# Side-chain substitutions in a minibinder against a glucosaminidase domain-containing protein

The target is a glucosaminidase domain-containing protein from Sphingobacteriaceae.

Target sequence: MKKYAYHLLVLSLGYGIGFAYNAKGLFSVKEQKEKQQENSPDEFSEEALVALMRELKIKYPDVALSQARLETGNFTSAIFKENNNLFGMKMAELRPSSAIGINRGHASYSNWKESVVDYALFQSFIISRLKTVSKAAYRQHIQKYYSETSDYLVRIDRVGVNGNDAIFKPKM

Starting binder sequence: DKEAEKESVEIQLQVLKYKAPFMSLEELQLSAAQLLMVAQMSGDKEFIEEVGKALEKLVEEKEKEEKEQ

Predicted starting complex, target first:
Amino acid sequence: MKKYAYHLLVLSLGYGIGFAYNAKGLFSVKEQKEKQQENSPDEFSEEALVALMRELKIKYPDVALSQARLETGNFTSAIFKENNNLFGMKMAELRPSSAIGINRGHASYSNWKESVVDYALFQSFIISRLKTVSKAAYRQHIQKYYSETSDYLVRIDRVGVNGNDAIFKPKM
Amino acid sequence: DKEAEKESVEIQLQVLKYKAPFMSLEELQLSAAQLLMVAQMSGDKEFIEEVGKALEKLVEEKEKEEKEQ
């Protein structure tokens, strides 16, 4: 690990550059194509979304799923269909991102799983800046900053789920 | 604060593990070093060592894959 730390400190880039922009959208043309087909389910489903959120250790997956439902109009929006954007996110400026571009003023991804990756990176950025790590603090943050409207939490709660929903039950 | 940083680093580590098959060795090495620097901000030596070991293993696995091709 010491040999890598010195080498990379000399590069001295912002954390997002090595992950988002210099990675060419995280694609090696030959490897991306084959690995995407081998290792990823092709179709979107809420169950697949929850499974990926669990794999990435995304916190408060009930909040995240509720946001996805709202932001995509229950998975029918142009932003979802054209950008693979589950969460209505814009291109990140200050954090690592898995986005490959901008379309319709929003981040664009190569597939829906990449928008989940970008949400995980968004969430990790927010969590690192919370005074207290809790669902309540996270919800207050997204109410204040994720949407321009003052009723964002009301809107996601209206169309969303809570943590007791069967979709979040682990196999135990 | 320091717990917040550890939870953030854990998510980023899972993201990096998920993305590693789709990254070049150079991209992975850069991201791993950056994440280790962030982990050092926690000041938790045991946590920093755990993250460092996980990142080293991930990079070593990538190095083997590229040599075998």
């Amino acid at each position: 690990m010491k040999k890598y730390a010195y080498h990379l400190l000399v590069l001295s880039l912002g954390y997002g550059i090595g992950f988002a922009y210099n990675a060419k959208g995280l694609f090696s043309v030959k490897e991306q194509k084959e690995k995407q087909q081998e290792n990823s389910p092709d179709e979107f489903s809420e169950e697949a979304l929850v499974a990926l959120m669990r794999e990435l250790k995304i916190k408060y997956p009930d909040v995240a799923l509720s946001q996805a439902r709202l932001e995509t109009g229950n998975f029918t929006s142009a932003i979802f269909k054209e950008n693979n954007n589950l969460f209505g996110m814009k291109m990140a400026e200050l954090r690592p991102s898995s986005a490959i571009g901008i379309n319709r003023g929003h981040a664009s991804y190569s597939n829906w799983k990449e928008s989940v990756v970008d949400y995980a990176l968004f969430q990790s950025f927010i969590i690192s800046r919370l005074k207290t790590v809790s669902k309540a603090a996270y919800r207050q943050h997204i109410q204040k900053y994720y949407s321009e409207t003052s009723d964002y939490l009301v809107r996601i709660d209206r169309v969303g789920v809570n943590g007791n929903d069967a979709i979040f039950k682990p196999k135990m | 604060d320091k717990e917040a940083e550890k939870e953030s680093v854990e998510i980023q580590l899972q993201v990096l593990k998920y993305k590693a098959p789709f990254m070049s060795l150079e991209e992975l090495q850069l991201s791993a070093a950056q994440l280790l620097m962030v982990a050092q901000m926690s000041g938790d030596k045991e946590f920093i060592e755990e993250v460092g070991k996980a990142l080293e293993k991930l990079v070593e696995e990538k190095e083997k894959e590229e040599k075998e091709q």

All structures and outcomes here derive from computed predictions and their comparison, not from measurement.

## 1. Positions 22, 27 and 63

Substituting F to S at position 22, E to M at position 27 and E to M at position 63 makes predicted binding about the same. S22, in the binder's first helix, rests against target K35 as F22 does. Binder M27 gains contact with target E31, while position 63 loses a marginal contact with target Y4. The pose shifts without net benefit, so the starting design remains the reference, the best design so far.

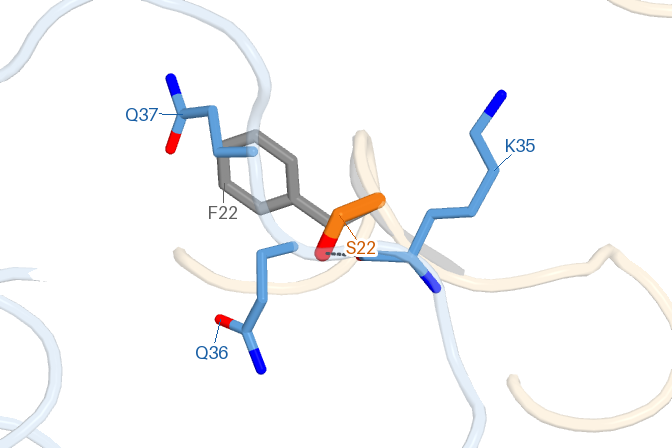
F to S at position 22 near target K35, Q36 and Q37, with the old binder laid onto the new pose (old side chain gray, new orange, target residues blue). Here and below, any dashes link polar atoms that lie close in one sampled model; the discussion ignores those that don't recur across predictions.

## 2. Position 38

With V to E at position 38, the binder's predicted hold on the target is tighter. V38, in the second helix, lies against target Y15, whereas E38 has no stable partner. The binder shifts, and its A33 meets target L11. The gain may therefore come from repositioning, since the glutamate forms no lasting contact itself. This variant becomes the reference.

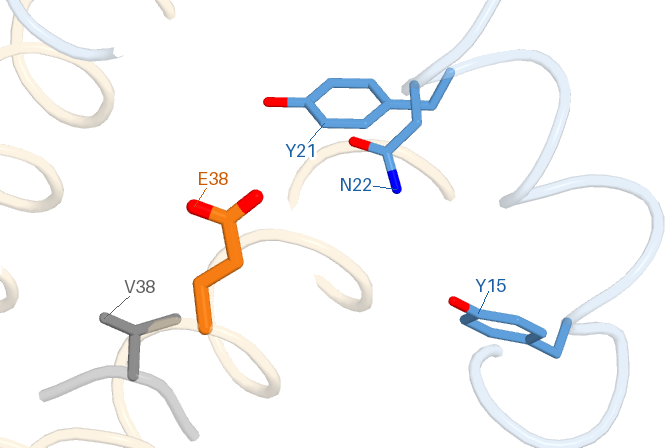
V to E at position 38, with target Y15, Y21 and N22.

## 3. Positions 22, 23 and 56

In the predictions, combining F to I at position 22, M to L at position 23 and E to M at position 56 appears to be neutral. Binder I22 keeps target K35 but loses N39, L23 only grazes target F27, and position 56 leaves target Y4. The pose shifts and binder A33 parts from target L11, suggesting that this contact is dispensable. The reference is unchanged.

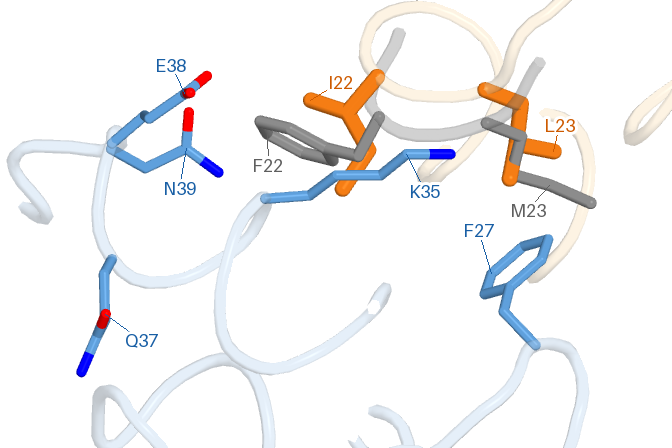
F to I at position 22 and M to L at position 23, with target F27, K35 and N39.

## 4. Positions 10, 19 and 49

With E to R at position 10, K to N at position 19 and E to D at position 49, predicted engagement of the target wanes sharply. In the reference, binder K19 lies against target F27 and V117 and forms a salt bridge with E114, while binder E49 pairs with target K2. The shorter replacements could break both charge pairs, but the variant cannot be placed reliably, so the cause is uncertain. It is discarded.

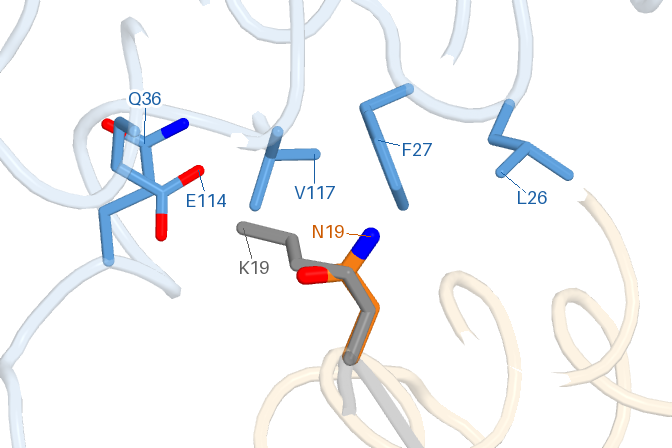
K to N at position 19, with the variant laid onto the earlier pose beside target F27, E114 and V117.

## 5. Positions 10, 22 and 66

Together, E to I at position 10, F to Q at position 22 and E to V at position 66 are favorable for predicted binding. The amide of binder Q22 hydrogen-bonds to target N39, which a phenyl ring can only lean against. Binder I10 brushes target K57, and position 66 stays out of contact. Binder I11 and Q12 also gain packing against target Q123 and S124, respectively. No single substitution can be credited, and all three enter the reference.

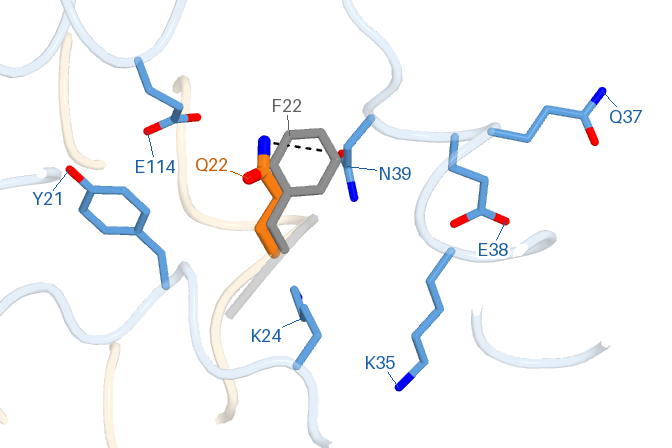
F to Q at position 22, with target K35, N39 and E114.

## 6. Position 29

Substituting Q to P at position 29 makes little difference to predicted binding. The pose shifts, and the residue exchanges target L11 for Y6. Proline usually strains a helix, so its tolerance suggests that the interface depends little on this part of the second helix. The substitution is not retained.

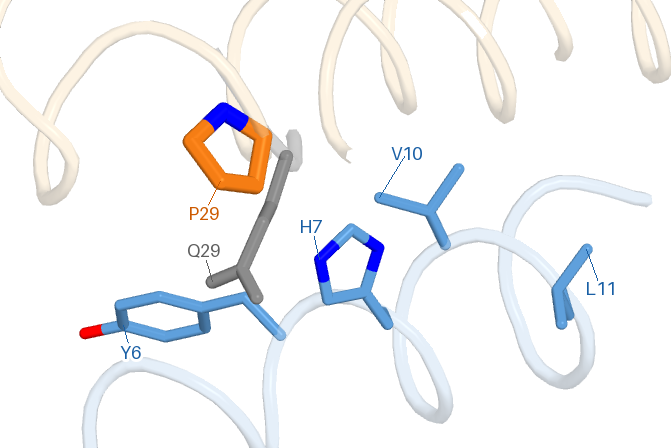
Q to P at position 29, with target Y6 and L11.

## 7. Positions 15, 19 and 23

With V to A at position 15, K to R at position 19 and M to F at position 23, the predicted hold is looser. Binder A15 still meets target L121, though with a smaller nonpolar side chain. In a shifted pose, binder R19 keeps target V117 but trades the E114 salt bridge for a hydrogen bond to the S97 backbone and contact with S98. Binder F23 has no stable partner. Either of the first two substitutions could explain the loss, and the reference stands.

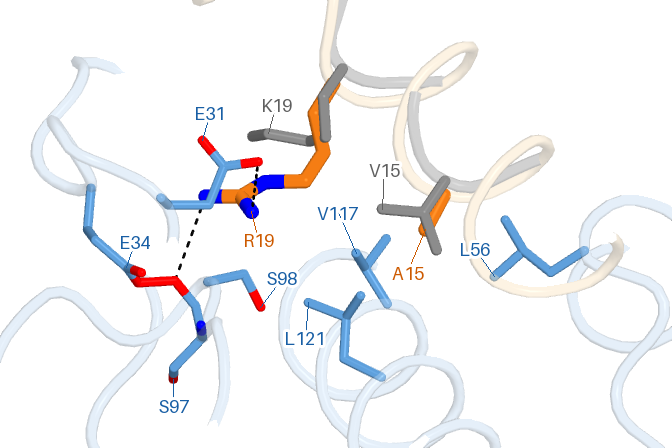
K to R at position 19 and V to A at position 15, with target S97, S98, V117 and L121.

## 8. Positions 7, 11 and 32

As modelled, combining E to Q at position 7, I to V at position 11 and A to R at position 32 appears to compromise binding severely. In the reference, binder E7 forms a salt bridge with target K59, and binder I11 sits against target A120, Q123 and S124. Glutamine removes the charge and valine removes a carbon, plausibly weakening neighboring anchors. No dependable pose emerges to confirm this, and the variant is dropped.

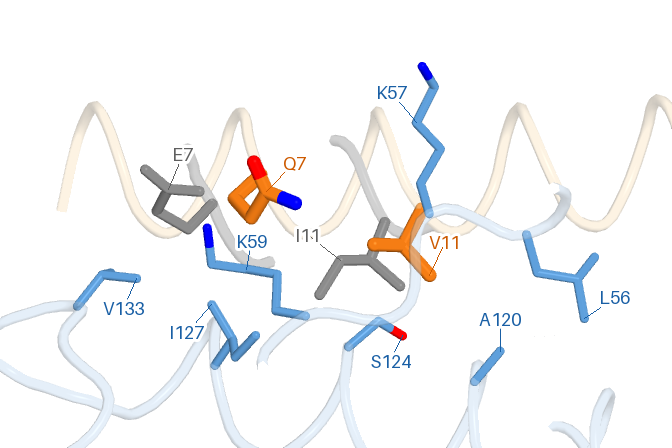
I to V at position 11 and E to Q at position 7, with target K59, A120 and S124.

## 9. Positions 14, 53 and 56

With Q to R at position 14, K to P at position 53 and E to D at position 56, predicted engagement falls steeply. Binder Q14 lies against target L56 and K57, whereas R14 loses L56 and brings a positive charge close to K57. The packing that binder I11 and Q12 gain in step 5 also disappears. Repulsion is a likely contributor, although a proline in the third helix may add to the cost. None of these substitutions is kept.

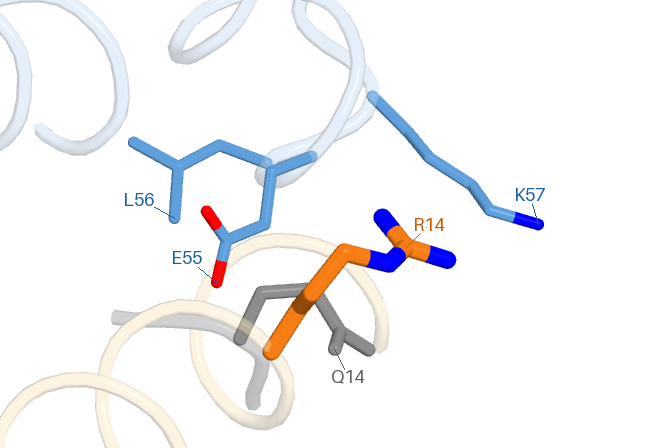
Q to R at position 14, with target E55, L56 and K57.

## 10. Positions 33, 56 and 63

Together, A to M at position 33, E to D at position 56 and E to D at position 63 are neutral for predicted binding. Positions 33 and 63 lose faint contacts, and binder D56 exchanges packing against target Y4 for glancing contact with K3 and H7. Its tolerance here argues against D56 as the main cause of the loss in step 9. The reference is retained.

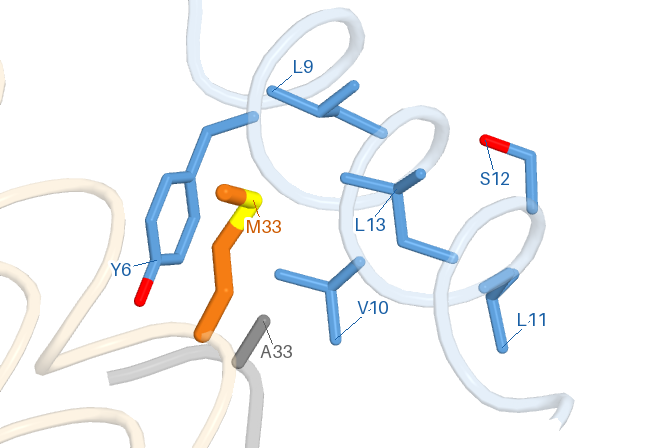
A to M at position 33, with target L11, S12 and L13.

## 11. Positions 11, 34 and 56

Substituting I to V at position 11, Q to Y at position 34 and E to R at position 56 makes predicted binding much weaker. The variant has no reliable placement and is set aside. Because it shares V11 with step 8, the full isoleucine side chain may be needed against target A120, Q123 and S124, although neither step isolates that substitution.

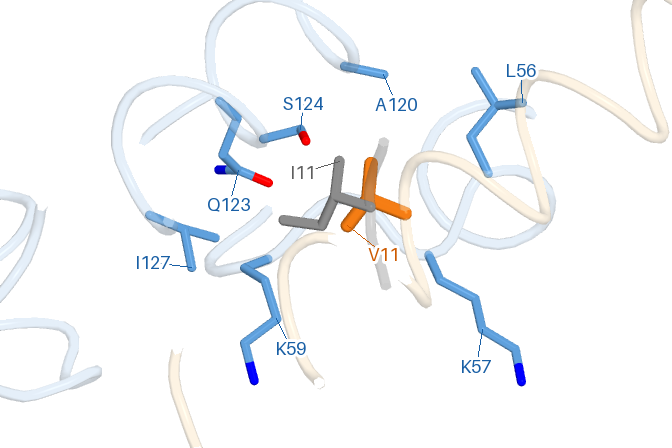
I to V at position 11, with target A120, Q123 and S124.

## 12. Positions 1, 5 and 14

With D to S at position 1, E to I at position 5 and Q to A at position 14, the predicted hold is tighter. Binder A14 preserves contact with target L56 and K57 using only a methyl group, and alanine favors helix formation. Position 1 still skims target L130 and K131, while position 5 loses a faint contact with target S128. These contacts do not clearly explain the gain. All three substitutions pass into the reference.

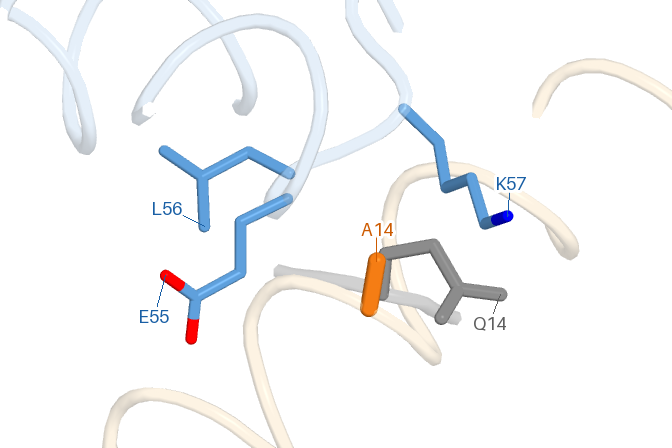
Q to A at position 14, with target E55, L56 and K57.

## 13. Positions 1, 14 and 31

In the predictions, combining S to L at position 1, A to V at position 14 and S to M at position 31 appears to compromise binding. Binder V14 still meets target L56 and K57, and binder M31 gains target L26. However, binder I10 and I11 lose target K57 and Q123, respectively. The branched valine may disturb how the first helix seats, though its effect is not isolated. The reference stands.

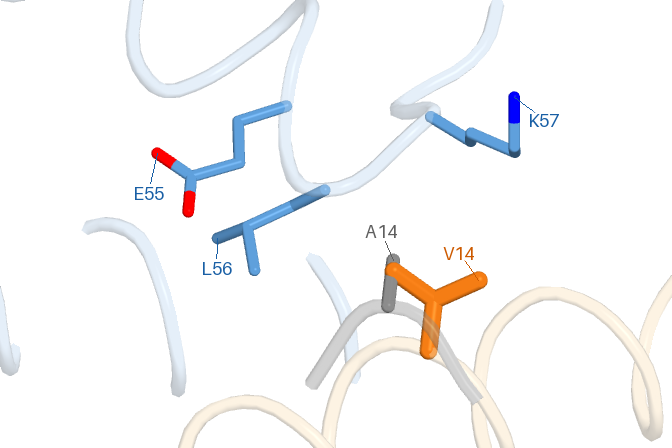
A to V at position 14, with target E55, L56 and K57.

## 14. Positions 8, 11 and 15

With S to R at position 8, I to R at position 11 and V to T at position 15, predicted engagement wanes drastically. In the reference, binder S8 hydrogen-bonds to the backbone of target S124, binder I11 packs beside it, and binder V15 meets target L121. Two long cations probably fit poorly on this close-packed face near target K57 and K59, and threonine adds polarity to a nonpolar contact. The variant yields no trustworthy pose and is discarded.

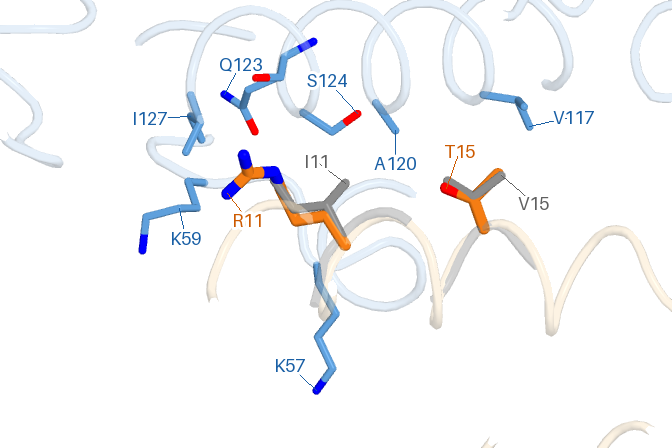
I to R at position 11 and V to T at position 15, with the variant laid onto the earlier pose beside target K57, K59, A120 and S124.

## 15. Position 14

A to P at position 14 is unfavorable for predicted binding. Proline retains contact with target L56 and K57, but binder Y18, one turn along, loses target E55. Lacking a backbone amide hydrogen, proline probably distorts the middle of the main binding helix. The reference keeps alanine.

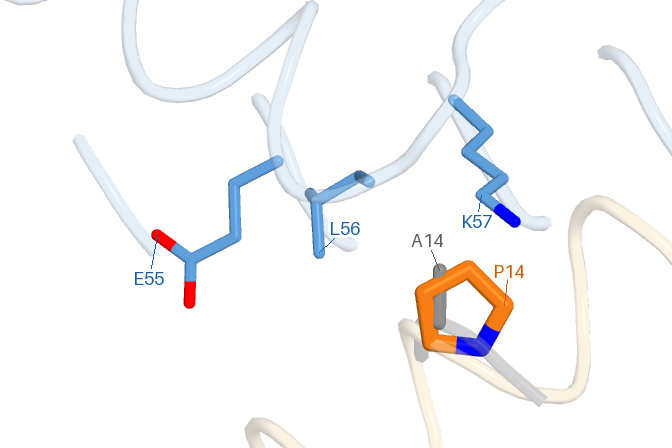
A to P at position 14, with target E55, L56 and K57.

## 16. Positions 1, 18 and 19

Substituting S to M at position 1, Y to R at position 18 and K to N at position 19 makes predicted binding weaker. Binder Y18 covers target L52, E55, L56 and V117. In a shifted pose, R18 gains a salt bridge with target E55 but loses V117 and approaches the like charge of K113. Binder N19 gives up target F27 and the E114 salt bridge. Packing between binder M1 and target K131 apparently does not compensate, and the variant is dropped.

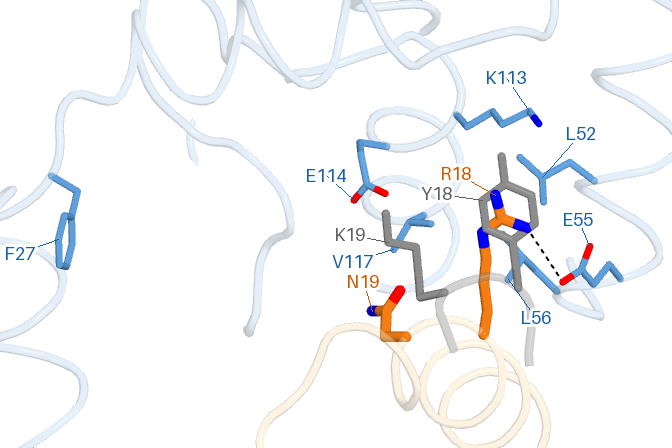
Y to R at position 18 and K to N at position 19, with target L52, E55, K113, E114 and V117.

## 17. Positions 4, 12 and 41

With A to W at position 4, Q to T at position 12 and M to F at position 41, the predicted hold is neither clearly tighter nor looser. Binder W4 extends beyond target S128 to I127 and K131, while binder F41 makes no lasting contact. As the pose shifts, binder T12 and S8 gain hydrogen bonds to target S124. Why these additions bring no benefit is not evident from the contacts. The reference is unchanged.

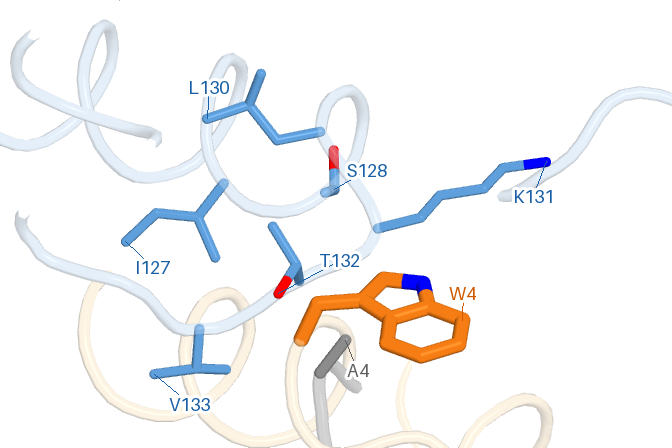
A to W at position 4, with target I127, S128 and K131.

## 18. Position 22

As modelled, Q to F at position 22 appears to be neutral. In the current reference, binder Q22 only grazes target K35 and E114, and the restored phenylalanine rests against target N39 in a shifted pose. Glutamine therefore seems unnecessary in this background, whatever its role in step 5. The reversion is not adopted.

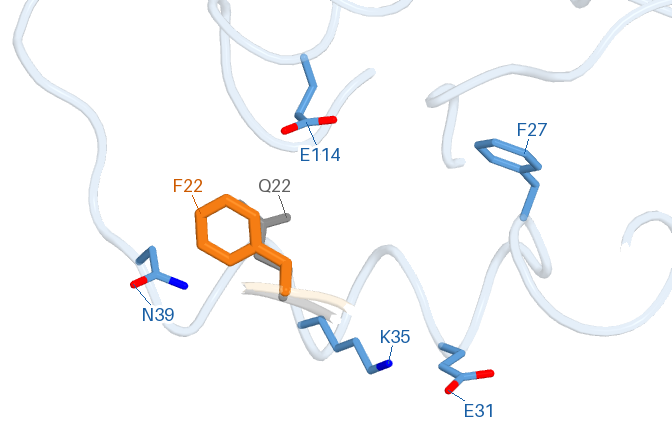
Q to F at position 22, with target K35, N39 and E114.

## The resulting design and what the target favors

The best design overall is the reference from step 12, which is predicted to bind far better than the start. It carries E38 from step 2; I10, Q22 and V66 from step 5; and S1, I5 and A14 from step 12.

Final binder sequence: SKEAIKESVIIQLAVLKYKAPQMSLEELQLSAAQLLMEAQMSGDKEFIEEVGKALEKLVEEKEKEVKEQ

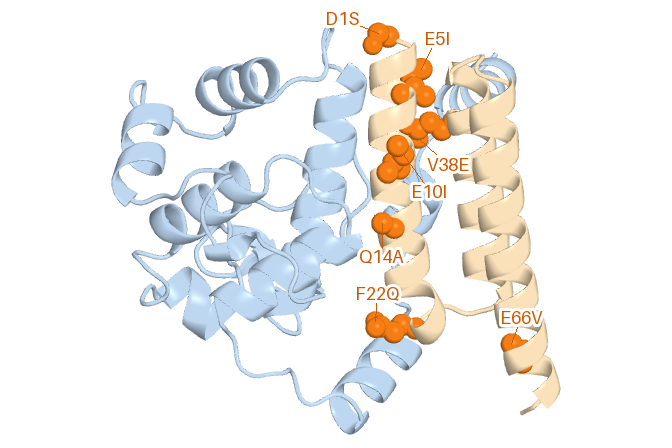
The whole final complex, with the target pale blue, the binder pale orange and side chains that differ from the start as orange spheres.

The predictions favor an interface carried by one face of the binder's first helix, although most preferences are inferred from grouped substitutions. Complementary charges flank this face, with acidic binder E7 opposite target K59 and basic binder K19 opposite target E114. Between them, the favored side chains are a small hydrogen-bonding serine at position 8 against target S124, isoleucine at 11 against target A120, Q123 and S124, and compact alanine at 14 against target L56 and K57. Nonpolar valine at 15 meets target L121, and aromatic tyrosine at 18 covers target L52, L56 and V117.

Elsewhere, the predictions prefer glutamate to valine at position 38 and tolerate several side chains at 22, while extra bulk at 4 brings no evident gain. They disfavor proline at 14, as well as variants that neutralize E7, shrink I11 or V15, put valine at 14, replace K19, or introduce arginine at positions 8, 11, 14 or 18, along a site bordered by the target's own lysines.